A nanobody against a helical patch of a DUF433 protein

A greasy surface edged with charges poses a double problem: a binder must cover the hydrocarbon closely without stranding the polar groups around it. The site on this DUF433 domain-containing protein from the Microgenomates group was of that kind, mostly helical, with methionines, isoleucines and aromatic rings lying among aspartates and lysines. Nothing was measured in a lab; the structures were computed, and each outcome was judged by how the predicted interface scored.

The target sequence was: MHTYQIFSVEGNEIPFIPKKLFSEYPDIVSDLNIHSGWPCIKNTRIKATDIFMAQVLKGYGIEKMVLDFKSMSIKVTKKELEEACRFTIEWLHALNEKKTTKTSK

The starting nanobody was: QVQLVESGGGLVQPGGSLRLSCAASGFDFDRSLMNWYRQVPGQGLEWVTSIAFFSFTAYADSVKGRFTVSRDNPKSTVSLQMNSLKPEDTGVYYCMARVYSGTITYHWGQGTQVTVSS

Folding the sequences together gives this model.
């Protein structure tokens, strides 16, 4: 059984990401020069997983995130934040499907 | 009761370094936007840097590359590492918290003096 790491960078390994997710969410990009290629909102250093974790674990609402980023002059829209969460959820689903359809030693 | 206490100011020569600290209490530090402002003689109050959740940061153009803000959520502390200091960095440095608890409130420390001699 394989262990995933979705919310940390240990050894700079990123779990498998289906290429179709980047096609479905063109504002979420992977650039090796930004967070070692972890998916980020385009033209920012904002990891999609960080937005998802802030919402789920800290109870941060998307509207509060927009207010914080606006105060910091970081250009990001509510739509892009929502898509970061949706990208992350679909990524987790794809990882779980891969695990449930095939177990390796 | 919200409290913000700055420390670490002092006198340094141009090109020197200082590390400021802001100890916070009485509010949900982890969820608050933390800020540094400075009062520069003859220029009024100037935003320096902000640090948000998950350590997202932003800097004024005048300090980018020289100043680094950080936060330690378990210790409720925000820090400002100031390198390559210039005479124009002289001023009183204030820690400010933007706290959201149904409404937005702003809380300021009393400030710490930074003097870059020239």
């Amino acid at each position: 059984m394989h262990t995933y790491q979705i919310f940390s960078v240990e050894g700079n390994e990123i779990p498998f990401i289906p290429k179709k997710l980047f096609s479905e969410y063109p504002d979420i990009v992977s650039d090796l020069n930004i967070h070692s290629g972890w998916p980020c909102i385009k033209n920012t250093r904002i990891k999609a997983t960080d937005i998802f974790m802030a919402q789920v674990l800290k109870g941060y609402g998307i509207e509060k995130m927009v207010l914080d980023f606006k105060s910091m002059s970081i250009k990001v829209t509510k739509k892009e934040l929502e898509e970061a969460c949706r990208f992350t959820i679909e990524w987790l689903h794809a990882l779980n499907e891969k695990k449930t359809t095939k177990t390796s030693k | 009761q919200v409290q913000l206490v700055e420390s670490g100011g002092g006198l340094v020569q141009p090109g020197g370094s200082l590390r400021l600290s802001c100890a916070a209490s009485g509010f949900d530090f982890d969820r608050s936007l933390m800020n540094w402002y400075r009062q520069v003689p003859g220029q009024g109050l100037e935003w320096v840097t902000s640090i948000a959740f998950f350590s997202f940061t932003a800097y004024a153009d005048s300090v980018k590359g020289r100043f680094t803000v950080s936060r330690d959520n378990p210790k409720s502390t925000v820090s400002l590492q100031m390198n390559s200091l210039k005479p124009e960095d002289t001023g009183v440095y204030y820690c400010m918290a933007r706290v959201y608890s149904g409404t937005i409130t702003y809380h300021w420390g009393q400030g710490t003096q930074v003097t870059v001699s020239s």

Residues are numbered sequentially along each chain, without an antibody numbering scheme. At the outset, the binder's CDR2 laid Phe53, Phe54 and Phe56 against the target, while Leu33, Ser50, Ala52 and Ala58 gathered around the target's Met72. The binder's Arg31 in CDR1 and Arg98 in CDR3 supplied polar contacts. Each design was made from, and compared with, the best so far, called the incumbent.

S32Q left predicted binding essentially unchanged. The binder's Ser32, in CDR1, had no steady contact with the target, and the longer glutamine only grazed the target's Lys64. The extra reach apparently found nothing useful, and the starting design remained the incumbent.

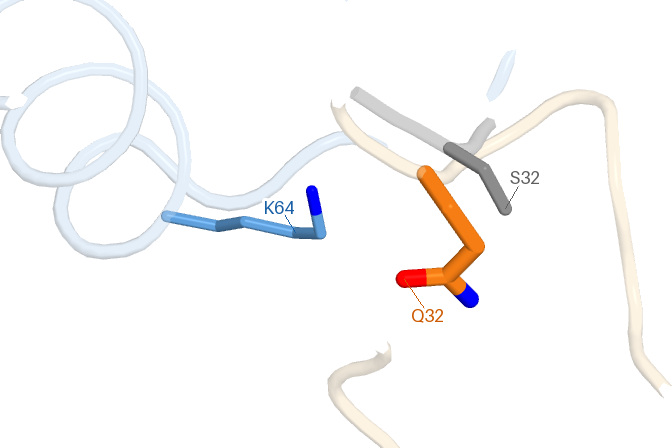
S32Q near the target's Lys64, with the old side chain in gray, the new one in orange and target residues in blue. Throughout, dashed lines are the polar contacts of just the one model drawn; the text goes by what most predictions agree on, which may be fewer bonds.

F53W was inferior by the score. The binder's Phe53 lay at the heart of the hydrophobic patch, touching the target's Ile51, Ala54, Tyr60, Met65 and Phe69. With tryptophan, the binder could not be placed reliably. A plausible reading is that a site already fitted around a phenyl ring had little room for the larger indole.

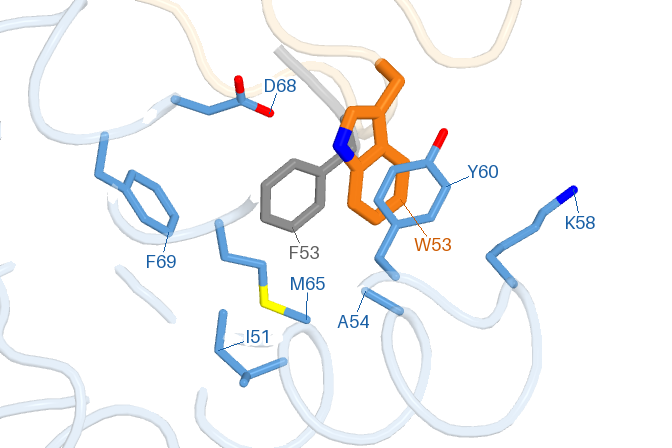
F53W among the target's Ile51, Ala54, Tyr60, Met65 and Phe69.

F53L reduced predicted binding. Leucine kept the position hydrophobic but replaced the flat ring with a smaller, branched group, and the pose became uncertain. Since both a larger and a smaller side chain had fallen short, the target's Tyr60, Phe69 and their neighbors seemed to select for shape as well as greasiness.

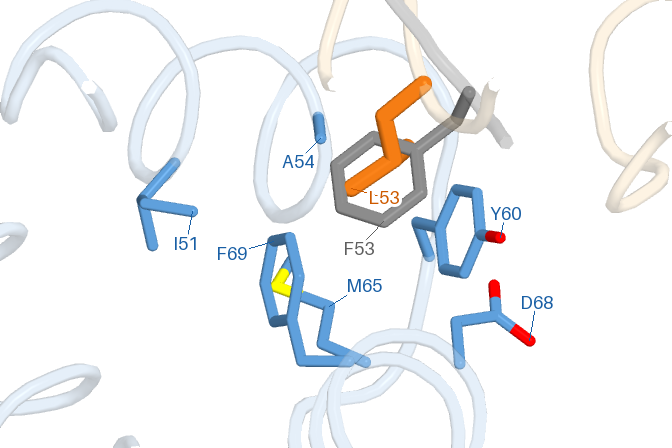
F53L with the target's Ile51, Ala54, Tyr60, Met65 and Phe69.

S50F was strongly disfavored by the calculation. The binder's small Ser50, in CDR2, rested against the target's Met72. Aromatic rings often pair well with methionine, but this variant gave no dependable complex. The ring probably claimed space that Met72 itself needed.

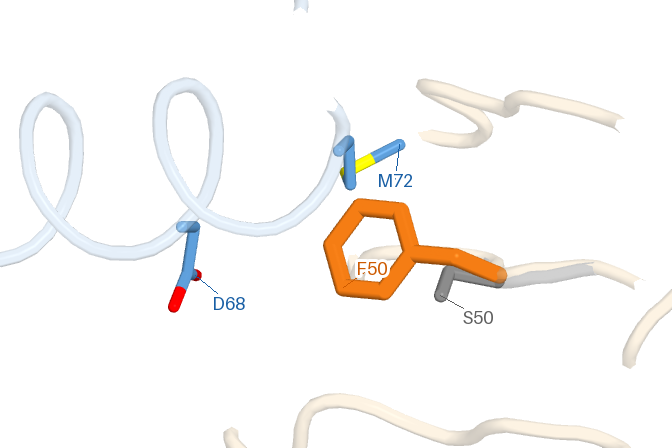
S50F laid onto the earlier design's pose, beside the target's Asp68 and Met72.

With F54W, predicted binding was weaker. The binder's Phe54 covered the target's Asp50, Met53 and Ala54 along one helix. Tryptophan offered more surface, yet yielded no trustworthy arrangement, so I could only infer that its bulk or shape fitted this stretch less well.

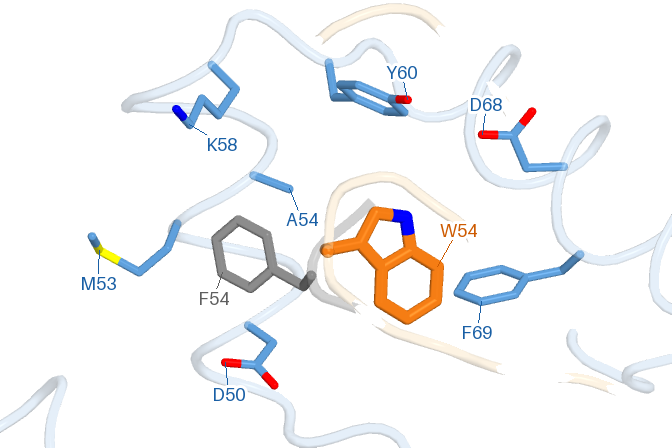
F54W overlaid on the earlier pose, with the target's Asp50, Met53 and Ala54.

L33E greatly reduced predicted binding. The binder's Leu33, in CDR1, had been a hydrophobic partner for the target's Met72, and the glutamate variant lacked a convincing pose. Burying a carboxylate against methionine costs hydration with little in return, and the target's nearby Asp68 may have added repulsion.

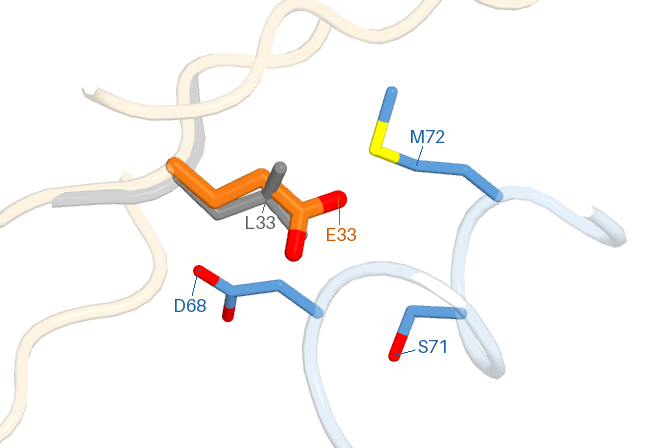
L33E placed on the earlier pose, near the target's Asp68, Ser71 and Met72.

F54K was far inferior by the score. A lysine might in principle have paired with the target's Asp50, but no reliable complex emerged. The binder's phenylalanine had also shielded the target's Met53 and Ala54, a job for which a flexible, charged chain is poorly suited. That would explain why lysine fared even worse than tryptophan.

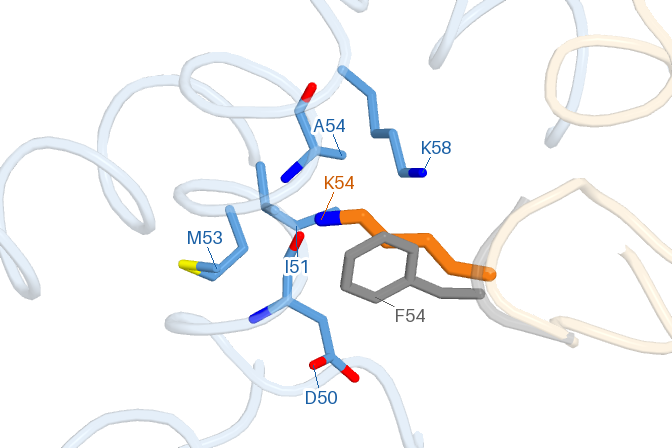
F54K superimposed on the earlier pose, with the target's Asp50, Met53, Ala54 and Lys58.

R31Y+F53M was disfavored by the calculation. The binder's Arg31 had hydrogen-bonded to the backbone of the target's Lys58, leaned on Tyr60 and bonded to Lys64 through its own main chain. Tyrosine replaced it while flexible methionine replaced the central Phe53 ring, and the placement became unreliable. Losing that ring was a reasonable suspect, but the two effects could not be separated.

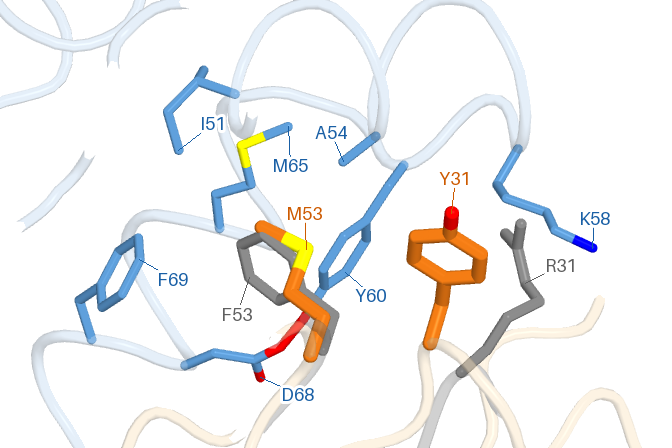
R31Y+F53M with the target's Ile51, Ala54, Lys58, Tyr60, Met65 and Phe69.

For S32A+R98T, predicted binding was reduced. The binder's Arg98 had formed a salt bridge with the target's Asp68 and a hydrogen bond to Ser71, whereas Ser32 had no lasting partner. Short, neutral threonine could not reproduce the salt bridge, which made it the likelier cause, though this pair alone did not prove it. The new contacts were uncertain.

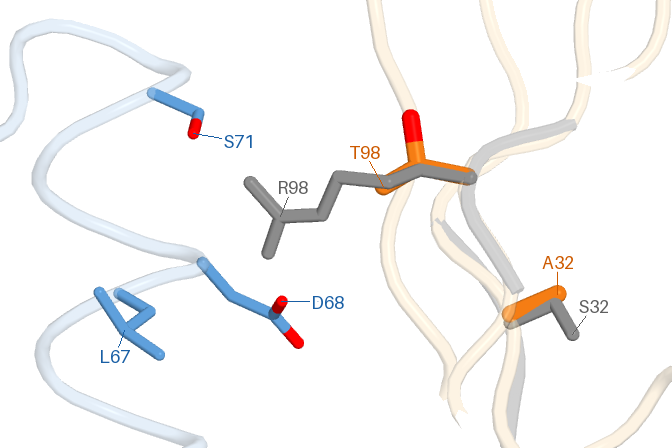
S32A+R98T laid onto the earlier pose, with the target's Leu67, Asp68 and Ser71.

F53A+F56L gave weaker predicted binding. Two CDR2 rings went at once: the binder's Phe53 from the central patch, and Phe56 from against the target's Ile46 and Phe69. No firm pose remained. Smaller side chains presumably left the surface poorly covered, though neither mutation could be blamed individually. The starting design was still the incumbent.

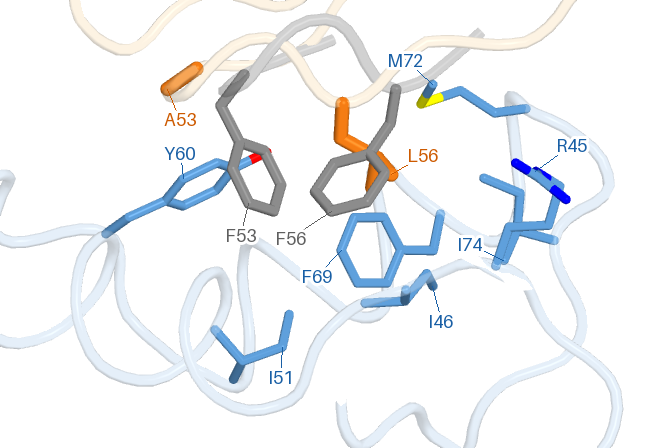
F53A+F56L with the target's Ile46, Ile51, Tyr60 and Phe69.

R31S greatly improved predicted binding and became the incumbent. The binder's Ser31 kept the contact with the target's Tyr60 and the main-chain hydrogen bond to Lys64, but gave up arginine's bond to the backbone of Lys58. A lost bond does not explain a gain. Perhaps a long, positive side chain between two target lysines had cost more in repulsion and lost freedom than that bond repaid.

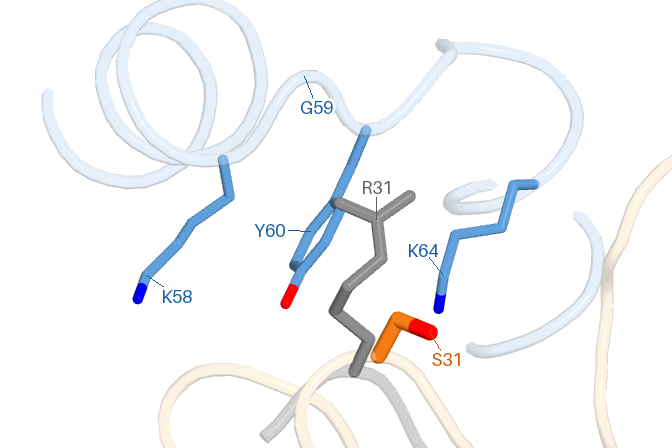
R31S beside the target's Lys58, Gly59, Tyr60 and Lys64.

S31G+Y100F scored about level with the incumbent and was not kept. The binder's Gly31 no longer packed against the target's Tyr60, but its backbone hydrogen-bonded to both Tyr60 and Lys64. In CDR3, Phe100 lay against the target's Lys64 and Leu67 just as Tyr100 had. Neither lost hydroxyl appeared essential, although opposing effects could have canceled.

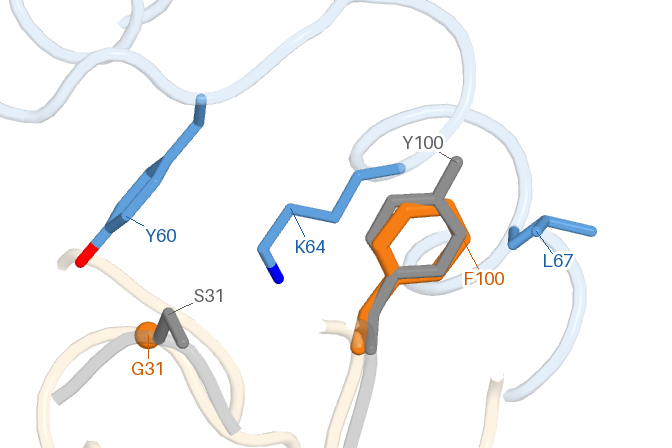
S31G+Y100F with the target's Tyr60, Lys64 and Leu67.

F56Y was superior by the score and joined R31S in the incumbent. The binder's Tyr56 preserved the ring's packing on the target's Ile46 and Phe69, and added contact with Asp50 and hydrogen bonds to Asp50 and the backbone of Lys47. The binder's Phe53 also regained its contact with the target's Ile51, which had lapsed in the previous incumbent. Tyrosine seemed well matched to this boundary, with its ring on hydrophobic surface and its hydroxyl among polar partners.

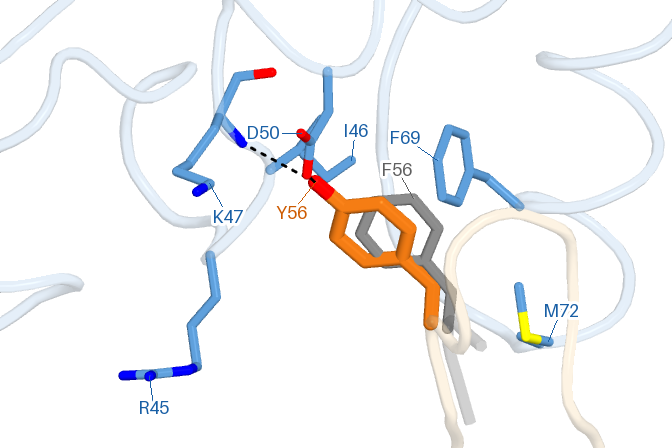
F56Y with the target's Ile46, Lys47, Asp50 and Phe69.

S50G+F53L made predicted binding much weaker. The binder's Gly50 scarcely reached the target's Met72, and Leu53 held on to Ala54 and Tyr60 while losing Ile51, Met65 and Phe69. Farther away, the binder's Arg98 lost its hydrogen bond to the target's Ser71. The thinner packing fitted the earlier result for F53L alone, but the glycine's share of the loss was unresolved.

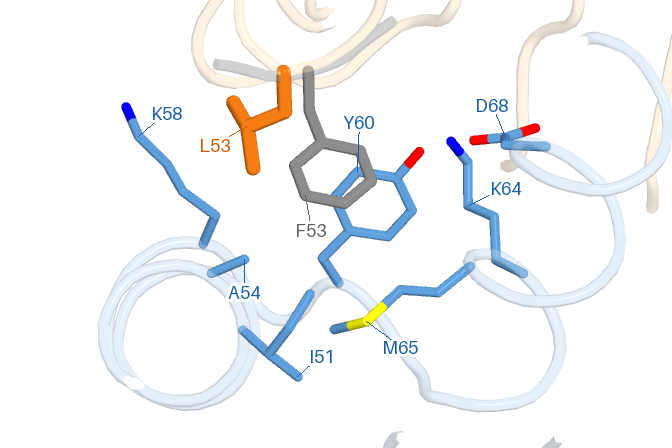
The F53L mutation of this pair, with the target's Ile51, Ala54, Tyr60 and Met65.

After I104T, predicted binding was about the same, and the incumbent stood. The binder's Ile104, in CDR3, only brushed the target's Leu67, as did threonine. So marginal a contact apparently made little distinction between a hydrophobic and a polar side chain.

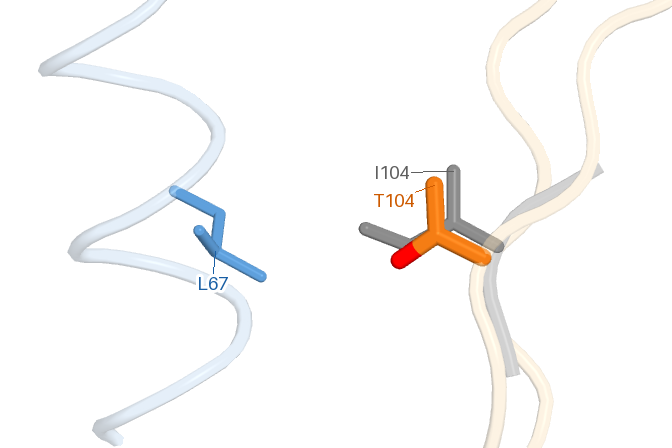
I104T near the target's Leu67.

S32A made no appreciable difference to the score and was not adopted here. Neither serine nor alanine engaged the target steadily, although the binder's neighboring Ser31 gained a backbone hydrogen bond to the target's Tyr60. This neutrality pointed further toward R98T as the cause of the earlier pair's decline.

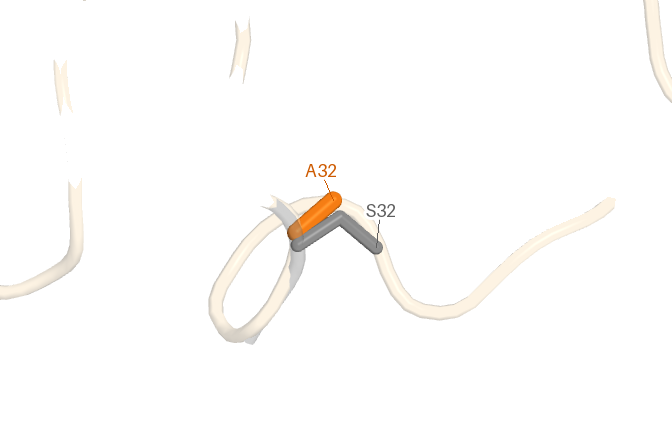
S32A, with no target residue close enough to be drawn.

R98G was heavily disfavored by the calculation. In the incumbent, the binder's Arg98 made a salt bridge with the target's Asp68, hydrogen-bonded to Ser71 and the backbone of Leu67, and packed against Leu67. Glycine could replace none of these side-chain interactions and may also have loosened CDR3; no credible pose survived. This single mutation supported a role for arginine as a polar anchor.

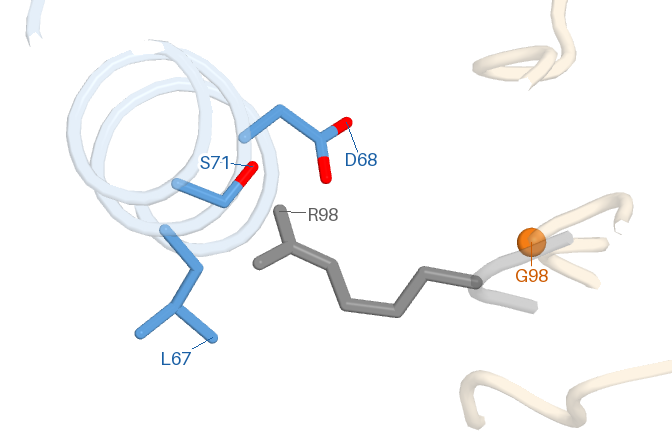
R98G with the target's Leu67, Asp68 and Ser71.

S32A+A58G improved predicted binding and became the incumbent. The binder's Ala32 again had no steady target contact. In CDR2, Gly58 only skimmed the target's Met72, where alanine had packed, while the binder's framework Trp47 now came against that methionine. Because S32A alone had been neutral on the same background, A58G probably drove the gain, perhaps by clearing a methyl group from between Met72 and the indole.

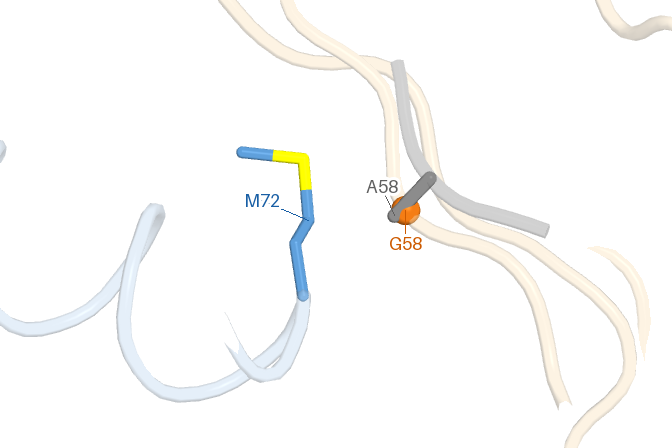
The A58G mutation of this pair, beside the target's Met72.

The best design overall carried R31S+S32A+F56Y+A58G. It was far superior to the start by the score, and its interface was predicted with confidence.

Its sequence was: QVQLVESGGGLVQPGGSLRLSCAASGFDFDSALMNWYRQVPGQGLEWVTSIAFFSYTGYADSVKGRFTVSRDNPKSTVSLQMNSLKPEDTGVYYCMARVYSGTITYHWGQGTQVTVSS

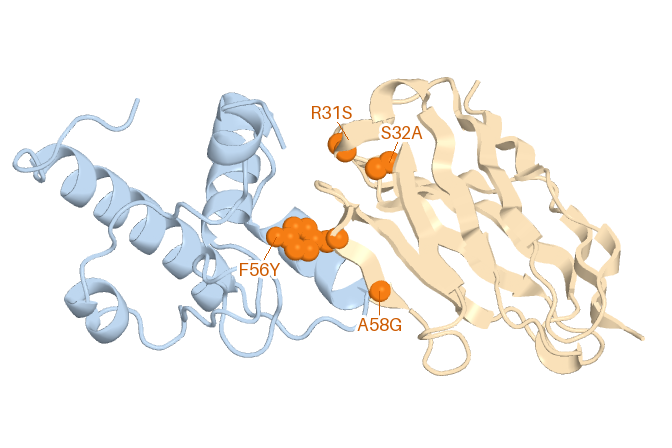
The whole final complex, with the target in pale blue, the binder in pale orange and the side chains that differ from the start as orange spheres.

Taken together, the predictions favored closely fitted aromatic rings in the binder's CDR2: Phe53 in the patch formed by the target's Ile51, Ala54, Tyr60, Met65 and Phe69, Phe54 over Met53 and Ala54, and Tyr56 where a hydroxyl could reach Asp50 and the Lys47 backbone. They favored the binder's Arg98 opposite the target's Asp68 and Ser71, and a small residue at binder position 31 beside the target's Tyr60 and Lys64. The target's Met72 was best accommodated by the binder's small Ser50, Ala52 and Gly58, with Trp47 alongside and Leu33 left uncharged nearby. Binder positions 32 and 104, and probably the hydroxyl at 100, mattered little among the changes tried. The calculations argued against enlarging the rings at 53 and 54, shrinking Phe53, crowding position 50, putting glutamate at 33 or lysine at 54, and removing the arginine at 98.